The target is the bacterial flagellar protein FlbD.

Target sequence: MILLTRINGEAFALNPDLIERVEETPDTHITLVDGKHLMVTESLNDVIDAIRRDRATVLALASEVADEVIAADDPEDPNVVPLTTRR

Starting minibinder sequence: MSEFEPLRFTLGDYEILVEADEDESDAFYNLVAYVTRGGETTRFLLIVSKDADFEEIKEAVIKMIRS

In silico complex, binder last:
Amino acid sequence: MILLTRINGEAFALNPDLIERVEETPDTHITLVDGKHLMVTESLNDVIDAIRRDRATVLALASEVADEVIAADDPEDPNVVPLTTRR
Amino acid sequence: MSEFEPLRFTLGDYEILVEADEDESDAFYNLVAYVTRGGETTRFLLIVSKDADFEEIKEAVIKMIRS
């Protein structure tokens, strides 16, 4: 979930998977998958960064869980380097 | 009638009510969260998929409280 603020000042939470597109003309306009439009105070770059951070957090967490599973459940090779050592 | 059953739960000192907003959508739920602590109530919108579970809604409320 990402946090945004409507033009009227009301904060809201949005599942980014429901976003069809985001435009800045000049106000930031989010089009949802049902065609609904939301106007937000965040810039286009801020919205993109929020989506990227949400996705990166999910991917980083999944990568850490995978490394823990591999390290704990690795009968193959003790030389397998956990991804967490790659900073 | 009602497509989304209202949810009531607590998070520490916060009392939460989540119910459907007046807007309708075929693709997702427009929900309103009323978050009450110490007699003050804050209102914010949640836009979630129709298959969202309680954990997704709870995490959204937690994020809003932390912001």
């Amino acid at each position: 979930m990402i946090l945004l603020t409507r033009i009227n000042g009301e904060a809201f939470a949005l599942n980014p998977d429901l976003i069809e597109r985001v435009e800045e003309t000049p106000d930031t306009h989010i089009t949802l998958v049902d065609g609904k439009h939301l106007m937000v105070t965040e810039s286009l770059n801020d919205v993109i960064d929020a989506i990227r951070r949400d996705r990166a957090t999910v991917l980083a967490l999944a990568s850490e869980v995978a490394d823990e599973v591999i390290a704990a459940d690795d009968p193959e090779d003790p030389n397998v380097v956990p991804l967490t050592t790659r900073r | 009638m009602s497509e989304f059953e209202p949810l009531r739960f607590t998070l520490g000192d916060y009392e939460i009510l989540v119910e459907a907003d007046e807007d309708e959508s075929d693709a997702f739920y427009n929900l309103v969260a009323y978050v009450t602590r110490g007699g003050e109530t804050t209102r914010f919108l949640l836009i979630v998929s129709k298959d969202a579970d309680f954990e997704e809604i709870k995490e959204a409320v937690i994020k809003m409280i932390r912001s």

All structures and binding outcomes described here are computed predictions, not experimental measurements.

In the first round, K63M leaves predicted binding about the same, so the starting design remains the baseline. Lys63, on the binder's helix, packs against target Met1 and Leu3 and hydrogen-bonds to the Met1 backbone. Methionine keeps the packing without the bond, suggesting that the bond contributes little.

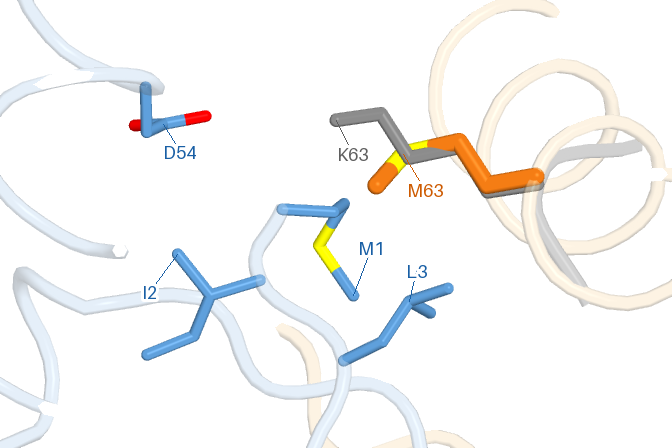
K63M beside target Met1, Ile2, Leu3 and Asp54, with the old side chain gray, the new one orange and target residues blue. Each close-up shows one of several predicted models, with close polar atoms joined by dashes; some don't hold up in repeat predictions, and the text doesn't count them.

F44W, on the binder's fourth strand, is predicted to weaken binding. Phe44 only grazes target Ala11, whereas tryptophan rests against it. Binder Lys63 gains a salt bridge to target Asp54, but binder Met64 loses its packing with target Leu3, Ala11 and Phe12, so the larger ring may disturb its neighbor.

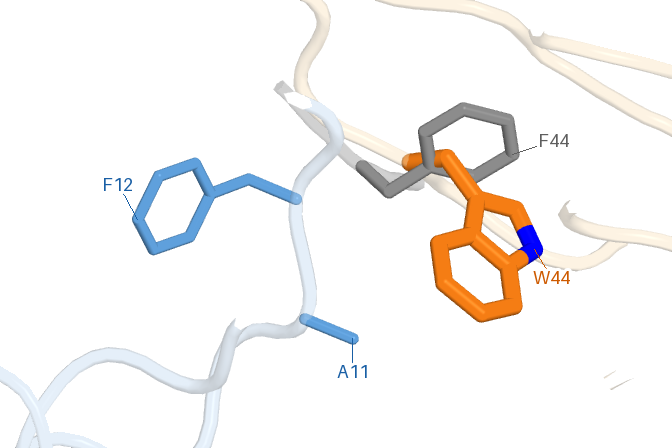
F44W with target Ala11 and Phe12.

L46R is predicted to bind far worse. Leu46, on the same strand, has only marginal contact with target Ala13, and the variant cannot be placed reliably. A long, charged side chain may disrupt hydrophobic packing within the binder, though the contacts do not establish this.

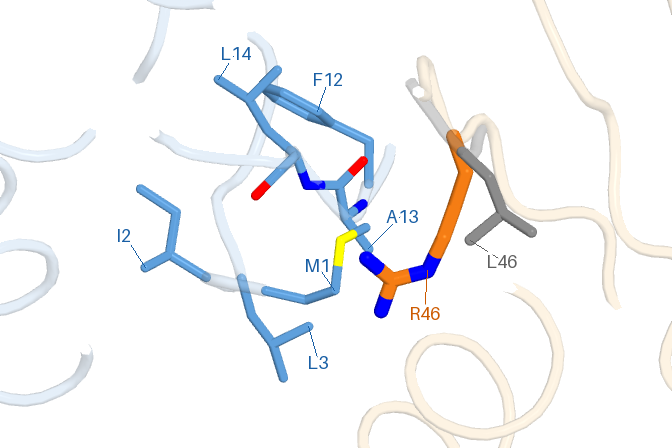
L46R overlaid on the baseline pose, with target Met1, Ile2, Leu3, Phe12, Ala13 and Leu14.

I47T/K63V greatly underperforms in silico. Binder Ile47 lies against target Phe12, Leu14 and Leu32 while its backbone pairs with Ala13 and Asn15. Smaller, polar threonine would suit that hydrophobic patch poorly, and valine lacks the reach of Lys63. No dependable pose emerges, and the two effects cannot be separated.

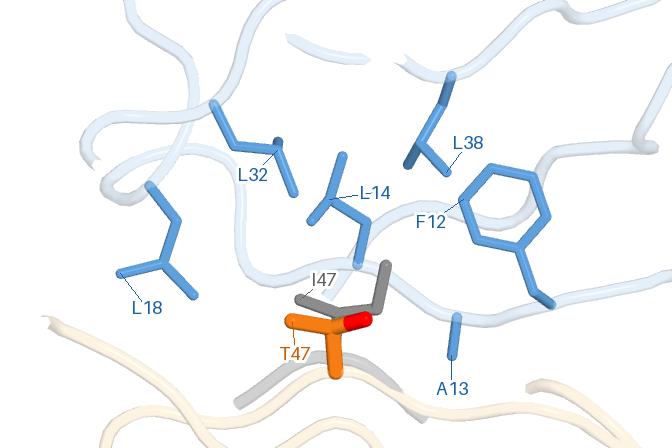
I47T overlaid on the baseline pose, with target Phe12, Ala13, Leu14, Leu18, Leu32 and Leu38.

With R43K, predicted binding is essentially unchanged, and the baseline stays. Arg43, on the binder's fourth strand, forms a salt bridge with target Glu10. Lysine keeps the charge but makes no persistent contact, so the bridge itself appears dispensable.

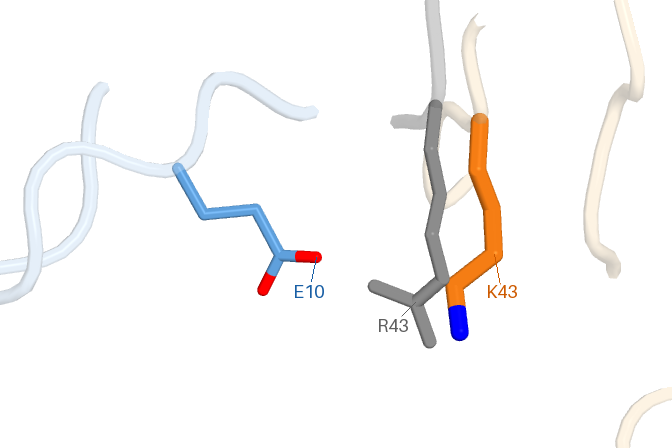
R43K with target Glu10.

K63T makes the design less likely to bind, by the model. Threonine still touches target Leu3 but loses both the packing and the hydrogen bond at Met1. Since methionine is tolerated here, the likely problem is a short, β-branched side chain, which also suits a helix poorly.

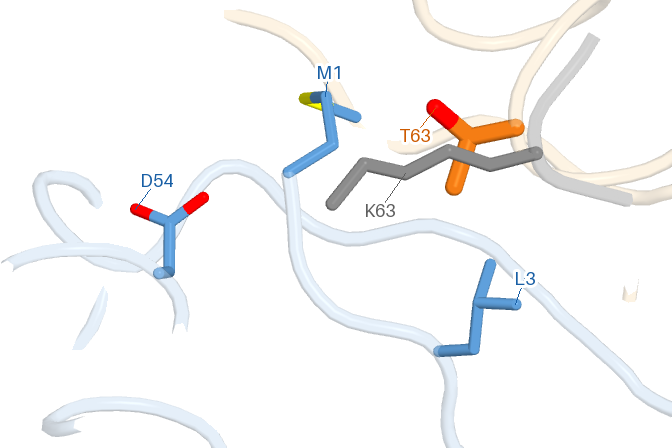
K63T with target Met1, Leu3 and Asp54.

The next round's mutation, S49Y, is predicted to weaken binding sharply. Ser49 sits in a binder loop, just brushing target Asn15 and Leu18. There may be no room for an aromatic ring, but the variant's pose is too uncertain to tell.

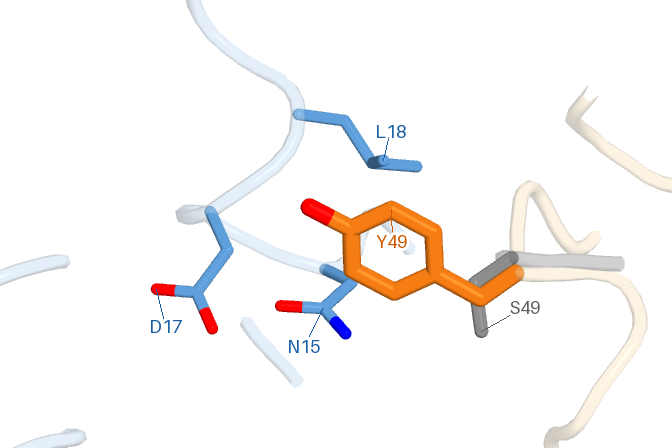
S49Y with target Asn15, Asp17 and Leu18.

E56D underperforms the baseline in silico. Glu56, on the binder's helix, hydrogen-bonds to target Asn15, while aspartate holds no stable contact. It has the same charge but is one methylene shorter, so reach probably matters.

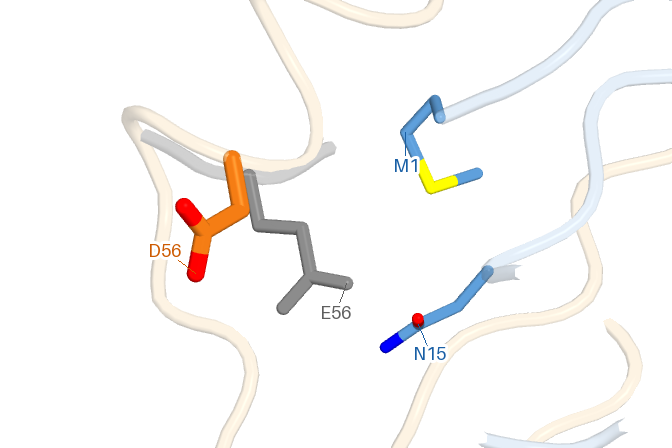
E56D with target Met1 and Asn15.

F44H is predicted to bind worse. The light contact of binder Phe44 with target Ala11 disappears. Such a small loss hardly explains the result, and the more polar ring may also pack less well within the binder.

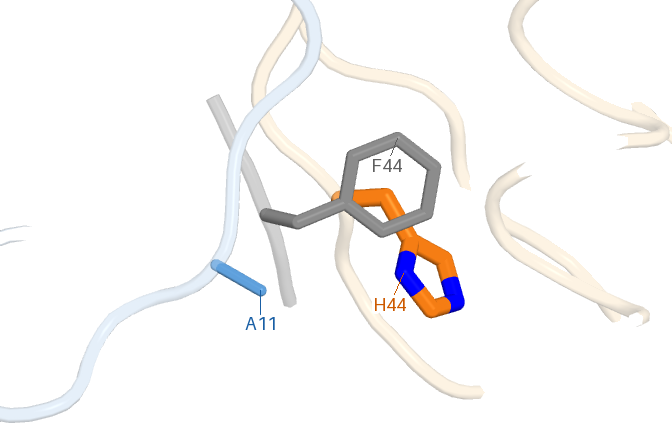
F44H with target Ala11.

M64L is predicted to strengthen binding and becomes the baseline. From the binder's helix, leucine meets the same target residues as methionine: Leu3, Ala11, Phe12 and Ala13. Binder Lys63 loses its hydrogen bond to the target Met1 backbone. These contacts do not explain the gain, but less flexible leucine may settle onto this hydrophobic surface at a lower entropic cost.

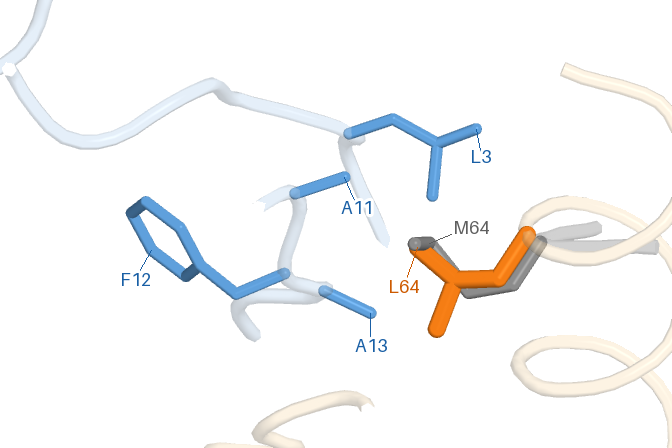
M64L with target Leu3, Ala11, Phe12 and Ala13.

Against this baseline, F44K is less likely to bind, by the model. Binder Phe44 now packs against target Ala11, a nonpolar contact that charged lysine fails to keep. The hydrogen bond from the binder's Glu24 backbone to target Lys36 also goes. Binder Lys63 regains its bond to target Met1, apparently without compensating.

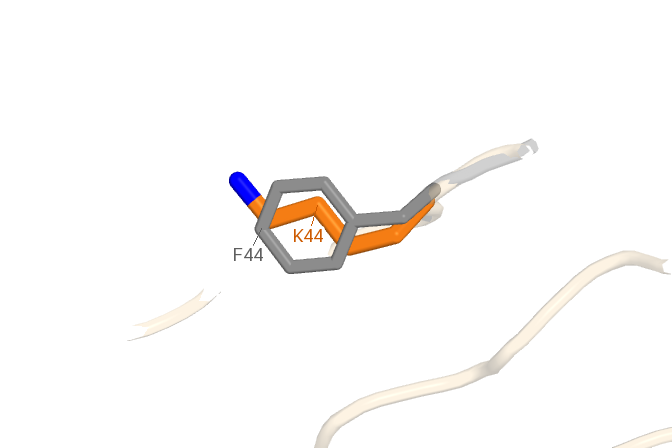
F44K, with the baseline binder overlaid on the variant's pose.

F44V is predicted to bind much worse. Valine scarcely reaches target Ala11, and binder Glu24 again loses its bond to target Lys36. Hydrophobicity alone seems insufficient at position 44, where the size and shape of the phenyl ring probably matter too.

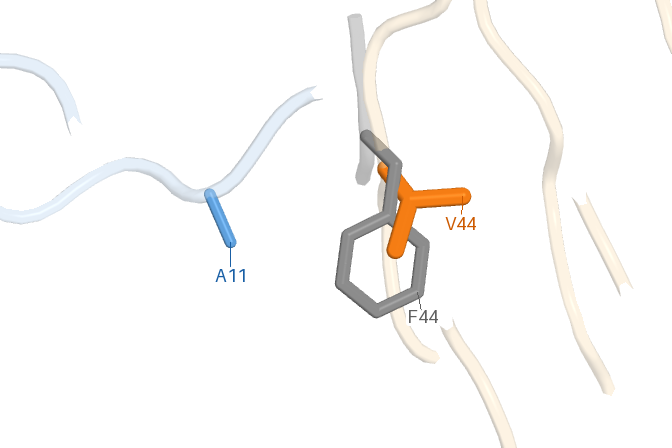
F44V with target Ala11.

L45G outperforms the baseline in silico and is carried forward. Leu45, on the binder's fourth strand, leans on target Phe12 and pairs with the Ala13 backbone. Glycine gives up that packing but forms backbone hydrogen bonds with both Ala11 and Ala13. Binder Arg43 and Ile47 also gain packing against target Glu10 and Leu38, respectively. Although glycine is usually a poor strand former, removing the side chain may let the two proteins' strands fit more closely.

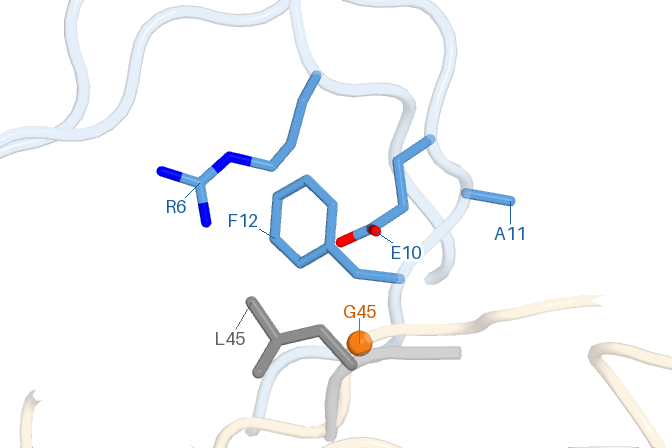
L45G with target Arg6, Glu10, Ala11 and Phe12.

By the model, A60K is far less likely to bind. Ala60, on the binder's helix, sits against target Met1, and the lysine variant has no reliable placement. A space suited to a methyl group plausibly cannot take a long, charged chain.

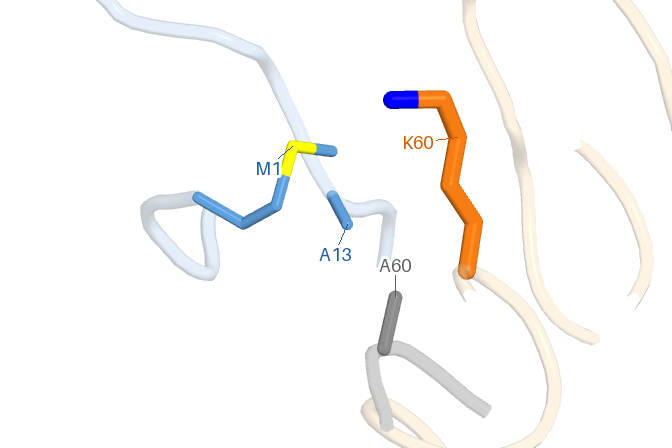
A60K with target Met1 and Ala13.

F28Y/S67Q is predicted to bind better, and both loop mutations enter the baseline. Binder Tyr28 keeps the ring's contacts with target Leu18, Leu32 and Asp34, loses that with Val33, and adds a hydrogen bond to Asp34. Binder Gln67 lies against target Leu3, which serine only skimmed. Either the hydroxyl or the longer reach could help, and this round cannot apportion the credit.

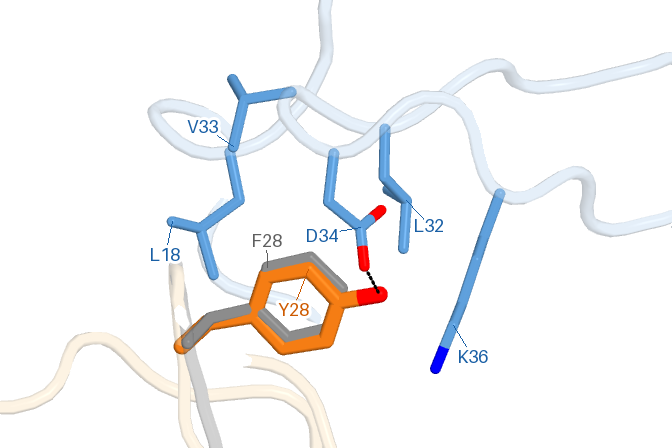
F28Y with target Leu18, Leu32, Val33, Asp34 and Lys36.

Y28L is predicted to weaken binding. Leucine still contacts target Leu18, Leu32 and Asp34 but cannot make tyrosine's hydrogen bond to Asp34. The loss may reflect the missing hydroxyl, the missing aromatic surface or both.

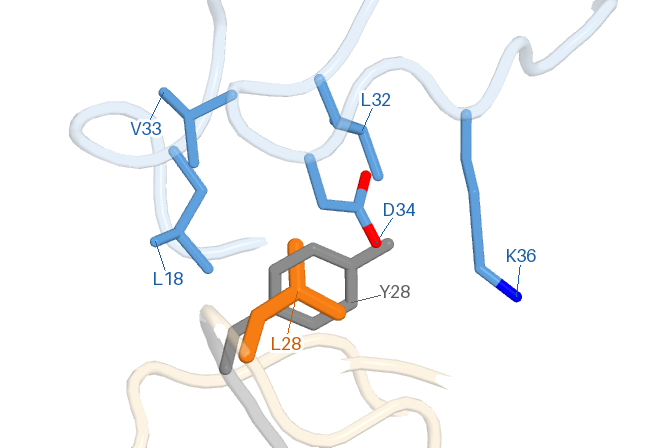
Y28L with target Leu18, Leu32, Val33, Asp34 and Lys36.

K63R roughly matches the baseline in silico and is not retained. Binder Lys63 now packs only against target Leu3, and arginine keeps this contact while restoring the hydrogen bond to the Met1 backbone. As with methionine, a long side chain seems sufficient, with or without that bond.

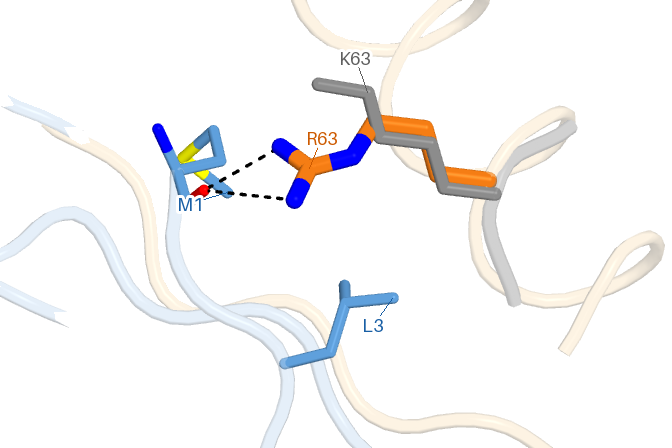
K63R with target Met1 and Leu3.

F44S/L64W is predicted to bind far worse. Binder Ser44 trades packing against target Ala11 for a hydrogen bond to its backbone. Binder Trp64 merely grazes target Leu3 and Ala11, whereas leucine packed against these as well as Phe12 and Ala13. Binder Lys63 gains a bond to the target Met1 backbone, and binder Arg43 loses its packing against target Glu10. Tryptophan may be too bulky, but other Phe44 replacements underperform on their own, so neither mutation can be singled out.

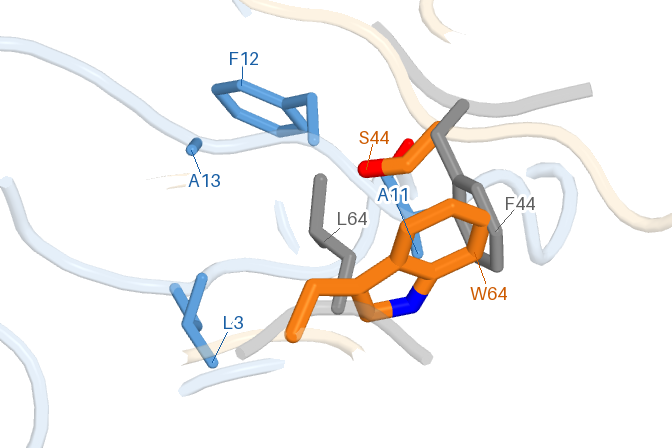
F44S/L64W with target Leu3, Ala11, Phe12 and Ala13.

The best design overall carries F28Y/L45G/M64L/S67Q. It is predicted to bind far better than the starting design, with a confidently modelled interface.

Final sequence: MSEFEPLRFTLGDYEILVEADEDESDAYYNLVAYVTRGGETTRFGLIVSKDADFEEIKEAVIKLIRQ

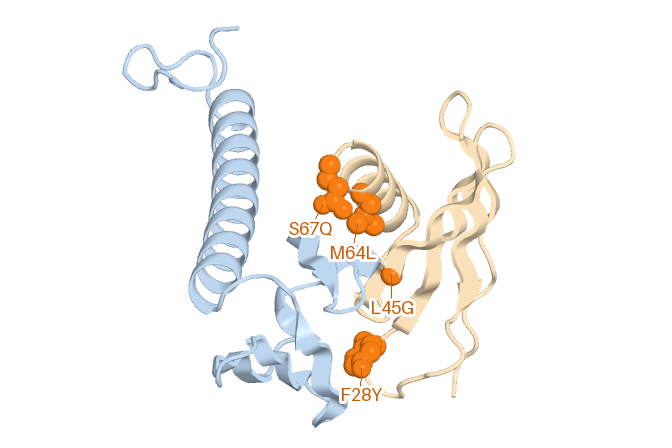
The final complex, with the target pale blue, the binder pale orange and side chains that differ from the start as orange spheres.

For FlbD, the predictions favor a binder strand that pairs with the backbone of target Ala11, Ala13 and Asn15. On that strand they prefer glycine at 45 and phenylalanine at 44, with Ile47 covering the target's hydrophobic Phe12, Leu14, Leu32 and Leu38. On the binder's helix, they favor glutamate over aspartate at 56, small alanine at 60 against target Met1, a long side chain at 63 against target Leu3, and leucine at 64. In the loops, binder Tyr28 combines packing with a hydrogen bond to target Asp34, while Gln67 reaches target Leu3, though its separate value is untested. Binder Asp23, Glu24 and Ser25, never mutated, add polar contacts with target Lys36 and Asp34.

The predictions disfavor every tested replacement of binder Phe44, long charged residues at 46 and 60, tyrosine at 49, threonine at 63 and leucine at 28. Threonine at 47 and tryptophan at 64 are suspect, though each appears only in a double mutation. The Arg43 salt bridge and the hydrogen bond from position 63 seem optional, so the modelled interface appears to depend chiefly on backbone pairing and well-fitted hydrophobic packing.